# Mutating a minibinder against ribonuclease VapC

Target, ribonuclease VapC from Microbacterium: MIVLDAGVIIALFTPGDAHHDRAKKLLADDPGPFLMHPLTVAETLVGAARVGREAEMWRALRALRVEAVDMGPDEPVLVATLRARHSLKMPDTCVLAAATHLDAPLATFDDRLGAVADQLSLRHHA

Starting binder: MPSEKELFKLAIKIVEENAKASQTKIILKFMDKLAEMGLSGYEMLKEIPVLIDIIKEYRKRKAKQ

A model of the two together, with the target as the first chain:
């Protein structure tokens, strides 16, 4: 069970991305599921949505065993707390909140989010 | 750019050659082939539902045998 940021999905579908092979290996080597905050899922779908293909993209992600996290009713407090403590932008704070909520490893290629996840002993190293 | 017919045949071939592999491994192998053909981003993503439908049909047929 691994929480992903949007950058992992973007790298996976961008063969020229510096992290493309790392993203493929992550999905190949771990049985999943790969969990994403609902807003992180939305972030990955925006491009497809502009051309009316968001359902197809979401279906492709679920076929790779990507799932949206049920954050529960206390999410606003959790997100506010993490944002105040770590000075992350809201998209990265949502990813961190999902990992914290699930007590699950967080996979990211972003150095700033990765450093915060390391500090909290949540970073997935692959 | 590969035609829809070429991509459909590729998807069938990948499924047949990897019939016992997990759906994730089949998808990743298909994506490698699409990348070799120069596809990325949405061009790659739009072909994955076709592959998924082929996997489901193949497995449905095998379950009846």
């Amino acid at each position: 069970m691994i929480v992903l940021d949007a950058g992992v999905i973007i790298a996976l579908f961008t063969p020229g991305d510096a992290h493309h092979d790392r993203a493929k290996k992550l999905l190949a080597d771990d049985p999943g599921p790969f969990l994403m905050h609902p807003l992180t899922v939305a972030e990955t779908l925006v491009g497809a949505a502009r051309v009316g293909r968001e359902a197809e993209m979401w279906r492709a992600l679920r076929a790779l065993r990507v799932e949206a996290v049920d954050m529960g009713p206390d999410e606003p407090v959790l997100v506010a707390t993490l944002r105040a403590r770590h000075s992350l932008k809201m998209p990265d704070t949502c990813v961190l909140a999902a990992a914290t909520h699930l007590d699950a490893p967080l996979a990211t290629f972003d150095d700033r989010l990765g450093a915060v996840a390391d500090q909290l002993s949540l970073r997935h190293h692959a | 750019m590969p035609s829809e017919k070429e991509l459909f045949k590729l998807a069938i071939k990948i499924v047949e050659e990897n019939a016992k592999a997990s759906q994730t491994k089949i998808i990743l192998k298909f994506m490698d082939k699409l990348a070799e053909m120069g596809l990325s981003g949405y061009e790659m993503l739009k072909e994955i539902p076709v592959l998924i439908d082929i996997i489901k049909e193949y497995r449905k047929r095998k379950a009846k045998q």

Every structure and outcome here comes from computation, not from measurement.

## M44->W/L45->V

In binder helix 3, M44 rests on target F13, and L45 on target F13 and M57. What happens when the first grows and the second shrinks?

Result: Predicted affinity is about the same, so the starting design remains the incumbent. W44 keeps target F13, while V45 meets target R53 and M57. Gains elsewhere may offset the lost backbone hydrogen bond between binder G41 and target F13.

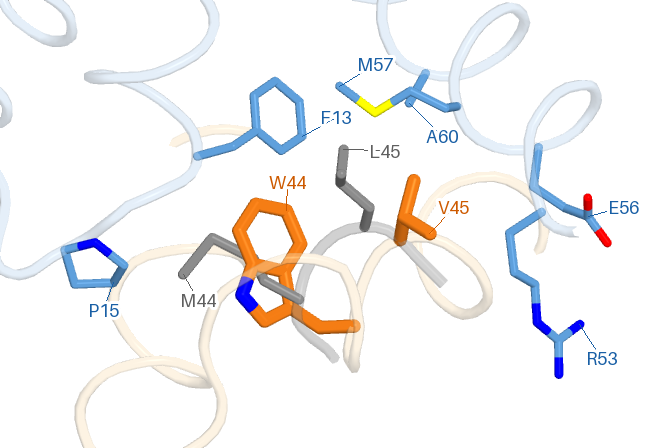
M44->W/L45->V near target F13, R53 and M57, with old side chains gray, new ones orange and target residues blue. Each close-up shows one of several predicted models, with close polar atoms joined by dashes; the description keeps to bonds found in a majority of the models.

## M31->D/M44->L

M31 in binder helix 2 lies against target L12 and F13, and binder M44 also meets F13. How do aspartate and leucine compare?

Result: The mutant is predicted to bind more weakly. D31 forms a salt bridge with target K24, and L44 only grazes target F13. The bridge probably cannot repay the lost hydrophobic packing, though neither mutation is tested alone.

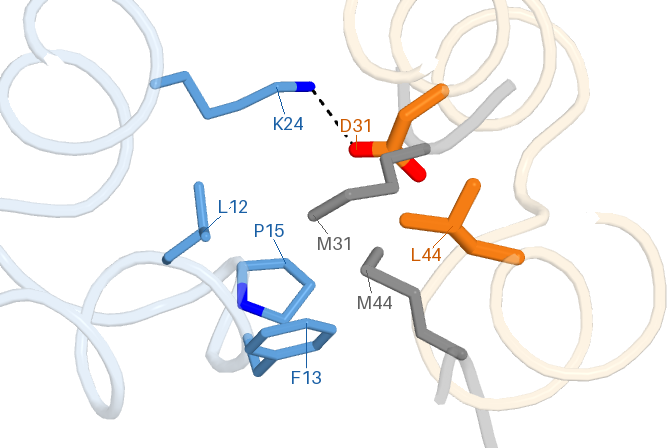
M31->D/M44->L near target L12, F13 and K24.

## D53->K

D53 in binder helix 3 forms a salt bridge with target R59. What does reversing its charge do?

Result: Little changes in silico, and the incumbent stays. K53 has no lasting target contact, so the bridge seems dispensable in this background.

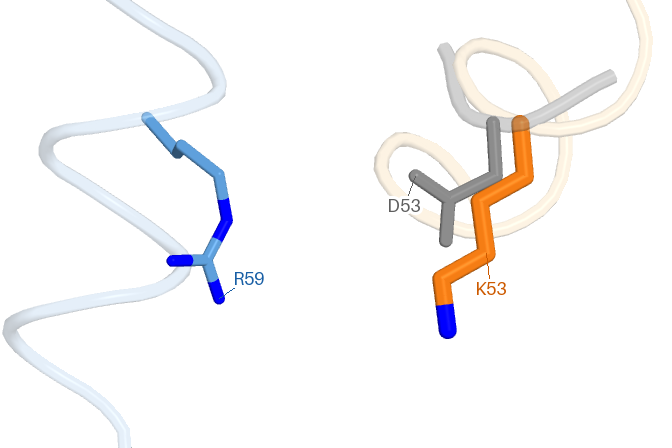
D53->K near target R59.

## K56->E

K56 in binder helix 3 holds a positive charge near target R59. How does a negative one fare?

Result: This mutant is predicted to bind more tightly and becomes the incumbent. Binder E56 hardly reaches target R59, so the likely benefit is relief of charge repulsion.

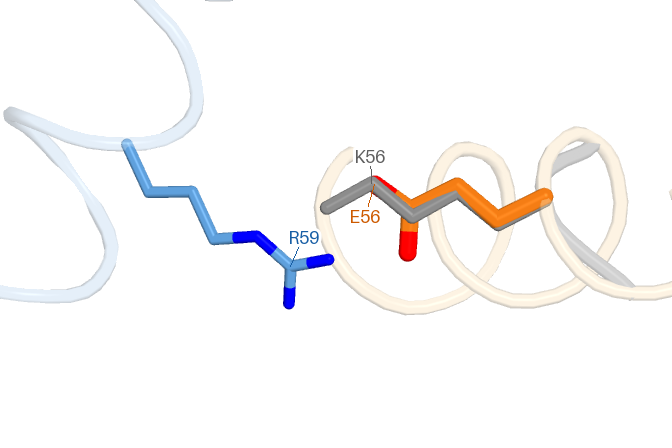
K56->E near target R59.

## Q23->I/L39->W

Q23 in binder helix 2 hydrogen-bonds to the backbone of target A63, while binder loop residue L39 skims target P15. What follows from isoleucine and tryptophan here?

Result: Predicted affinity is far lower, and the binder cannot be placed reliably on the target. Isoleucine's side chain cannot make the hydrogen bond, a plausible cause, but W39 may contribute.

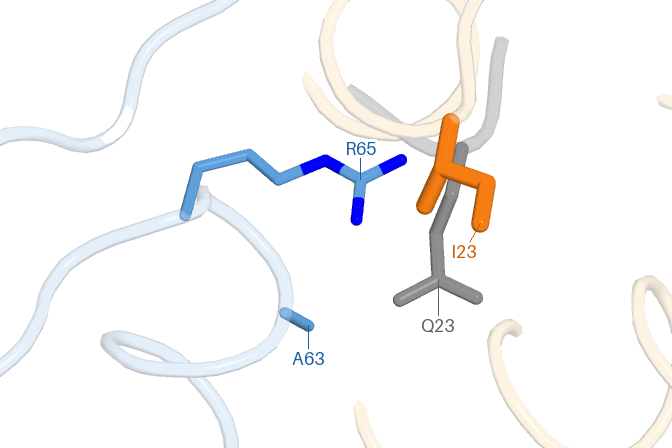
Q23->I near target A63 and R65.

## D53->I

Binder D53 still pairs with target R59. What if it becomes hydrophobic?

Result: The mutation is expected to hurt. I53 finds no steady partner, and binder P49 and I52 lose their packing on target E56 and R59, respectively. Since lysine was tolerated earlier, these losses or the changed background may matter more than the bridge alone.

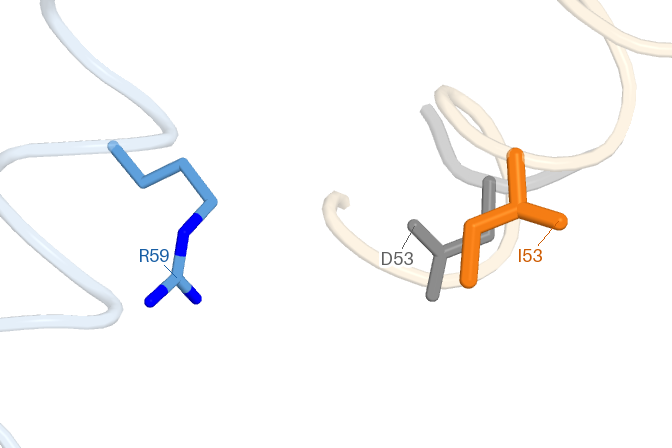
D53->I near target R59.

## L39->Y

L39, in the binder's loop, only brushes target P15. Does tyrosine change anything?

Result: Predicted binding is essentially unchanged, and L39 stays. Y39 makes equally faint contact, suggesting a peripheral position.

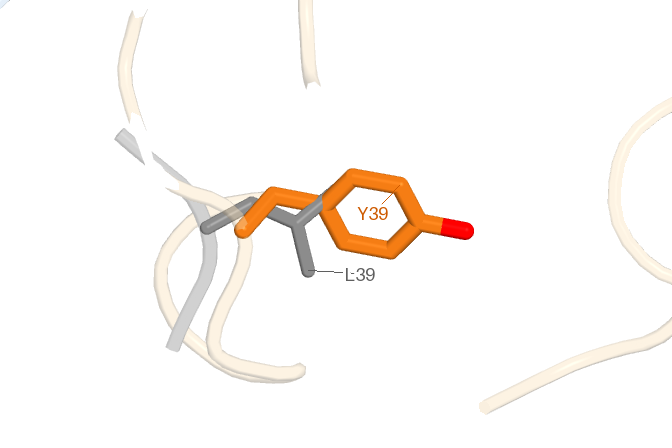
L39->Y, with no target residue close enough to draw.

## A35->I/Y42->I

A35 in binder helix 2 touches target P15, and Y42 in binder helix 3 touches target V51. What does isoleucine do at both?

Result: The mutant far outperforms the incumbent in silico and replaces it. Both residues keep their partners, so the contacts explain neither the gain nor which mutation supplies it.

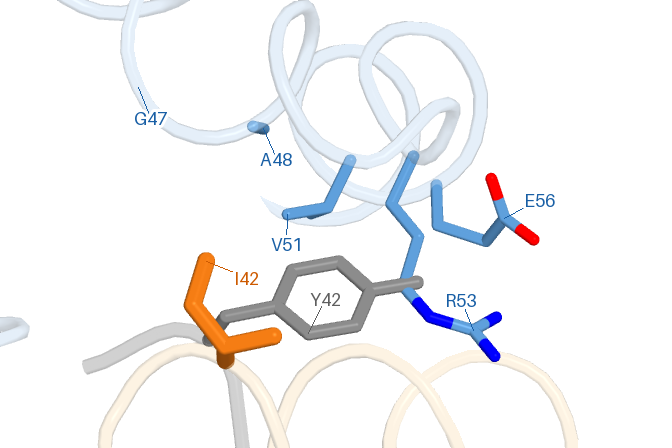
Y42->I near target G47, A48 and V51.

## T24->Y/I48->M

T24 in binder helix 2 meets target L27, while I48 in binder helix 3 meets target A60. How do longer side chains fare?

Result: Together they are predicted to destabilize the complex. Y24 reaches target A28, L64 and R65, and M48 keeps target A60. Binder Q23 loses its hydrogen bond, perhaps because added bulk shifts the helix.

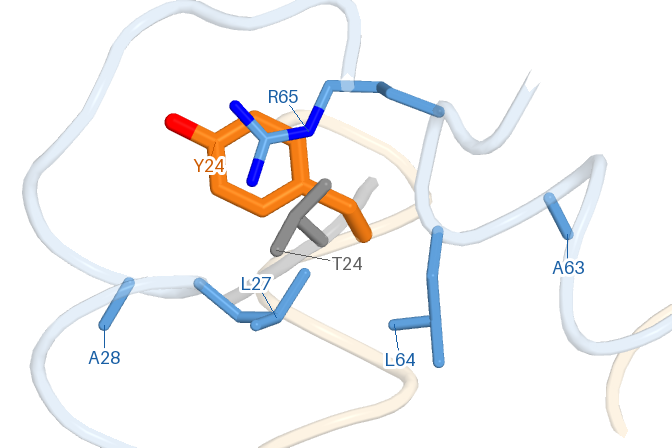
T24->Y near target L27, A28, L64 and R65.

## Q23->M/L45->E

Binder Q23 bonds to the backbone of target A63, and binder L45 sits against target F13, R53 and M57. What if the first turns nonpolar and the second acidic?

Result: Much weaker binding is predicted. M23 touches target A63 without the hydrogen bond, and E45 puts a charge against hydrophobic target F13 and M57. Either could be costly.

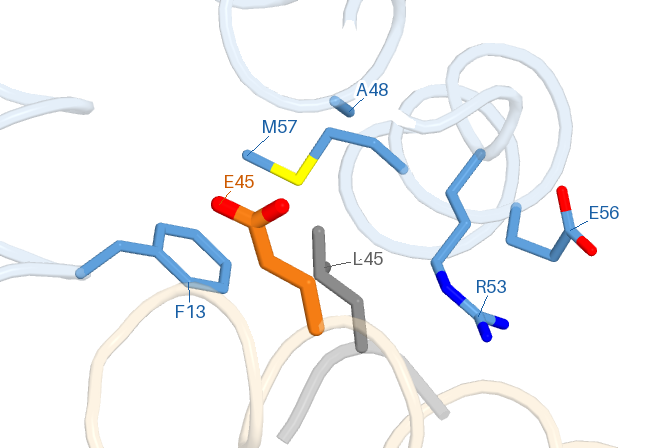
L45->E near target F13, R53 and M57.

## I35->Y

Binder I35 leans on target P15. How does an aromatic ring compare?

Result: It underperforms in silico. Y35 still meets target P15, so the contacts give no clear reason; the ring may be too bulky.

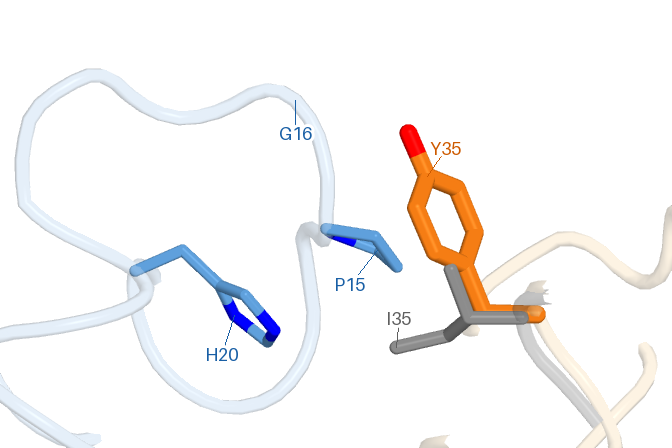
I35->Y near target P15, G16 and H20.

## L28->Y

L28 in binder helix 2 nestles against target L27 and A28. What does tyrosine do here?

Result: The mutation is expected to hurt badly, and no reliable binding arrangement emerges. This hydrophobic site probably lacks room for a ring with a polar tip.

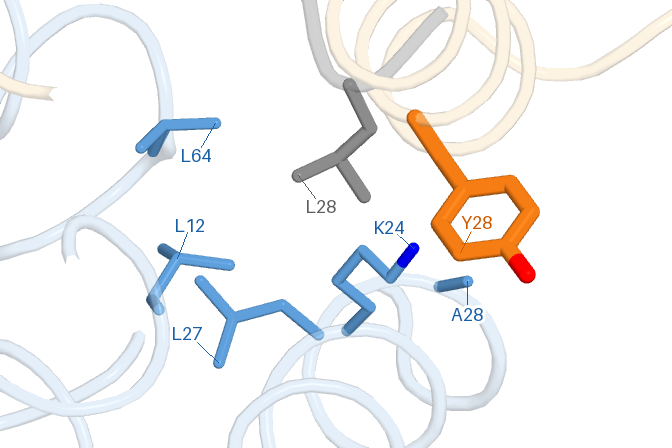
L28->Y near target L27, A28 and L64.

## L45->H

Binder L45 contacts target F13, R53 and M57. How does histidine serve in its place?

Result: Predicted affinity is lower. H45 keeps target F13 and M57 but loses R53, and its polar ring likely suits those hydrophobic neighbors less well.

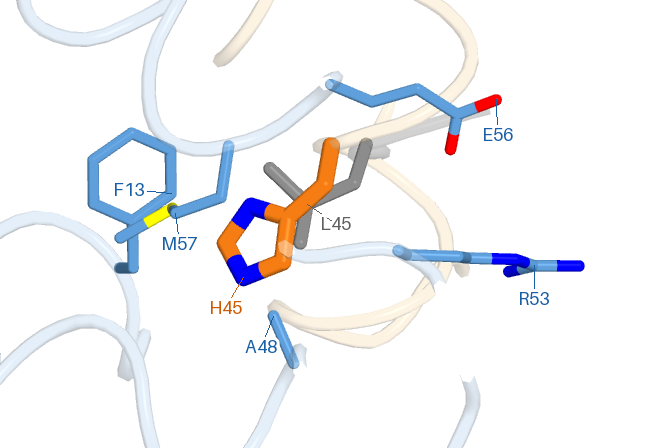
L45->H near target F13, R53 and M57.

## E47->P

E47 in binder helix 3 makes no consistent target contact. Does proline there matter?

Result: It is predicted to destabilize the complex. P47 also lacks a partner, but binder L45 loses target F13, even as binder S40 and G41 gain contacts. Proline lacks a backbone amide hydrogen and may distort the helix.

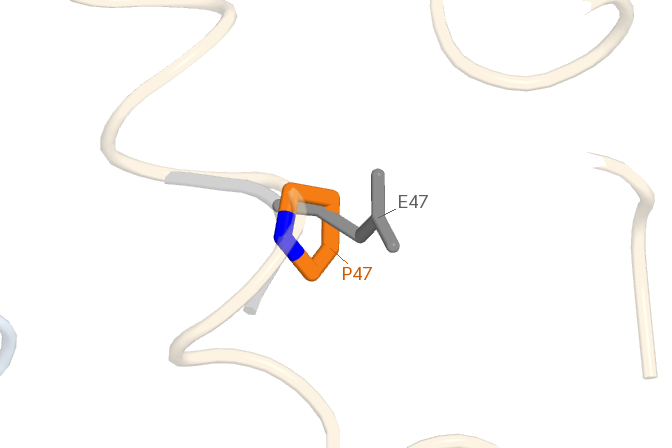
E47->P, with no target residue close enough to draw.

## I48->V

Binder I48 rests on target A60. What comes of trimming it by one carbon?

Result: The mutant is predicted to bind far more weakly. V48 still touches target A60, while binder L45 loses target R53. Looser packing is plausible, though the contacts hardly explain so large an effect.

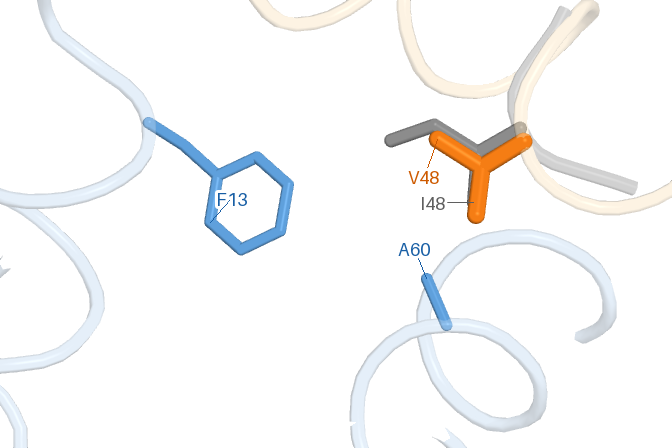
I48->V near target F13 and A60.

## I35->A/P49->N

Binder I35 touches target P15, and P49 in binder helix 3 touches target E56. What happens with alanine restored and asparagine replacing proline?

Result: The pair is predicted to stabilize the complex, giving a new incumbent. A35 keeps target P15, and N49 hydrogen-bonds to target R59 and the backbone of target E56. Those bonds and a more regular helix may explain the gain, but neither mutation is isolated.

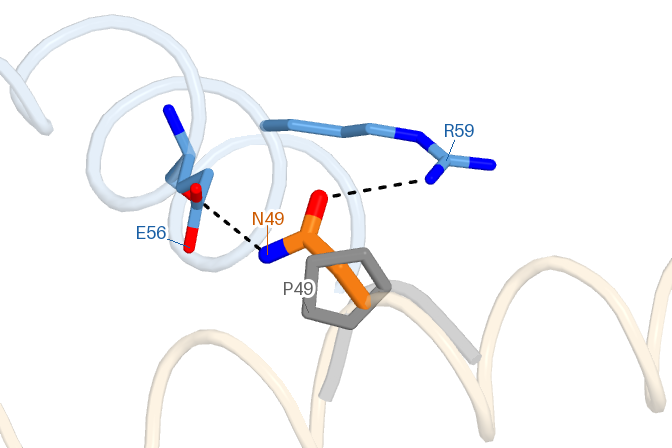
P49->N near target E56 and R59.

## T24->I/K25->Q

In binder helix 2, T24 now only grazes target L27, A63, L64 and R65, and K25 skims target A28. How do isoleucine and glutamine compare?

Result: The mutant roughly ties the incumbent in silico and is not kept. I24 settles against target L27, L64 and R65, but binder L28 loses target L64, possibly cancelling the benefit.

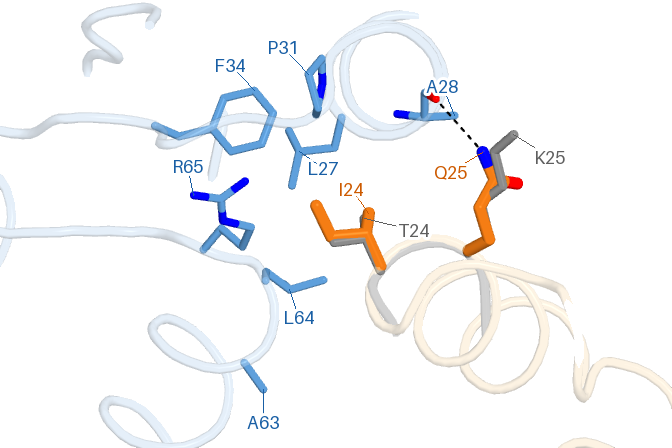
T24->I/K25->Q near target L27, A28, L64 and R65.

## L45->I

Binder L45 now lies against target R53 and M57. What does moving its branch point do?

Result: Predicted affinity is higher, and the mutation is kept. I45 meets target A48, E56 and M57, and binder K46 gains target R53. Isoleucine probably fits better while keeping the site hydrophobic.

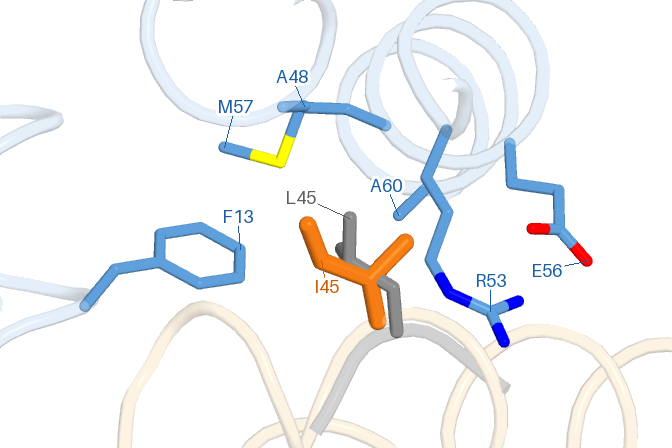
L45->I near target A48, R53, E56 and M57.

## What this target wants from a binder

The best design carries Y42->I/L45->I/P49->N/K56->E and is predicted to bind far more tightly than the start, with a confidently modelled interface.

Final binder: MPSEKELFKLAIKIVEENAKASQTKIILKFMDKLAEMGLSGIEMIKEINVLIDIIEEYRKRKAKQ

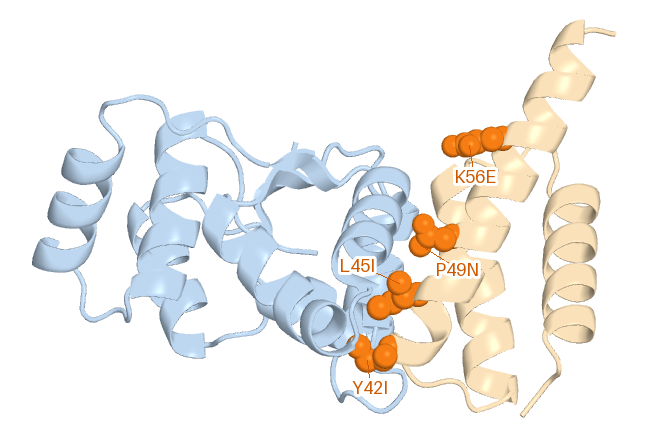
The final complex, with the target pale blue, the binder pale orange and side chains that differ from the start as orange spheres.

The predictions favor a hydrophobic face across binder helices 2 and 3. I27, L28 and M31 cover target L12, F13, L27, A28, A63 and L64, and a small side chain at binder position 35 suffices against target P15. Binder I42 meets target G47, I45 meets target A48 and M57, and I48 meets target F13 and A60.

Around that face, they favor matched polar groups: binder Q23 bonding to the backbone of target A63, binder D32 pairing with target K24, and binder N49, D53 and E56 surrounding target R59, where both acids form salt bridges in the final model.

They disfavor tyrosine at binder positions 28 and 35, polar residues at 45, proline at 47, valine at 48, isoleucine at 53 and lysine at 56. Replacing binder Q23 or M31 also looks risky, though that evidence comes only from double mutants.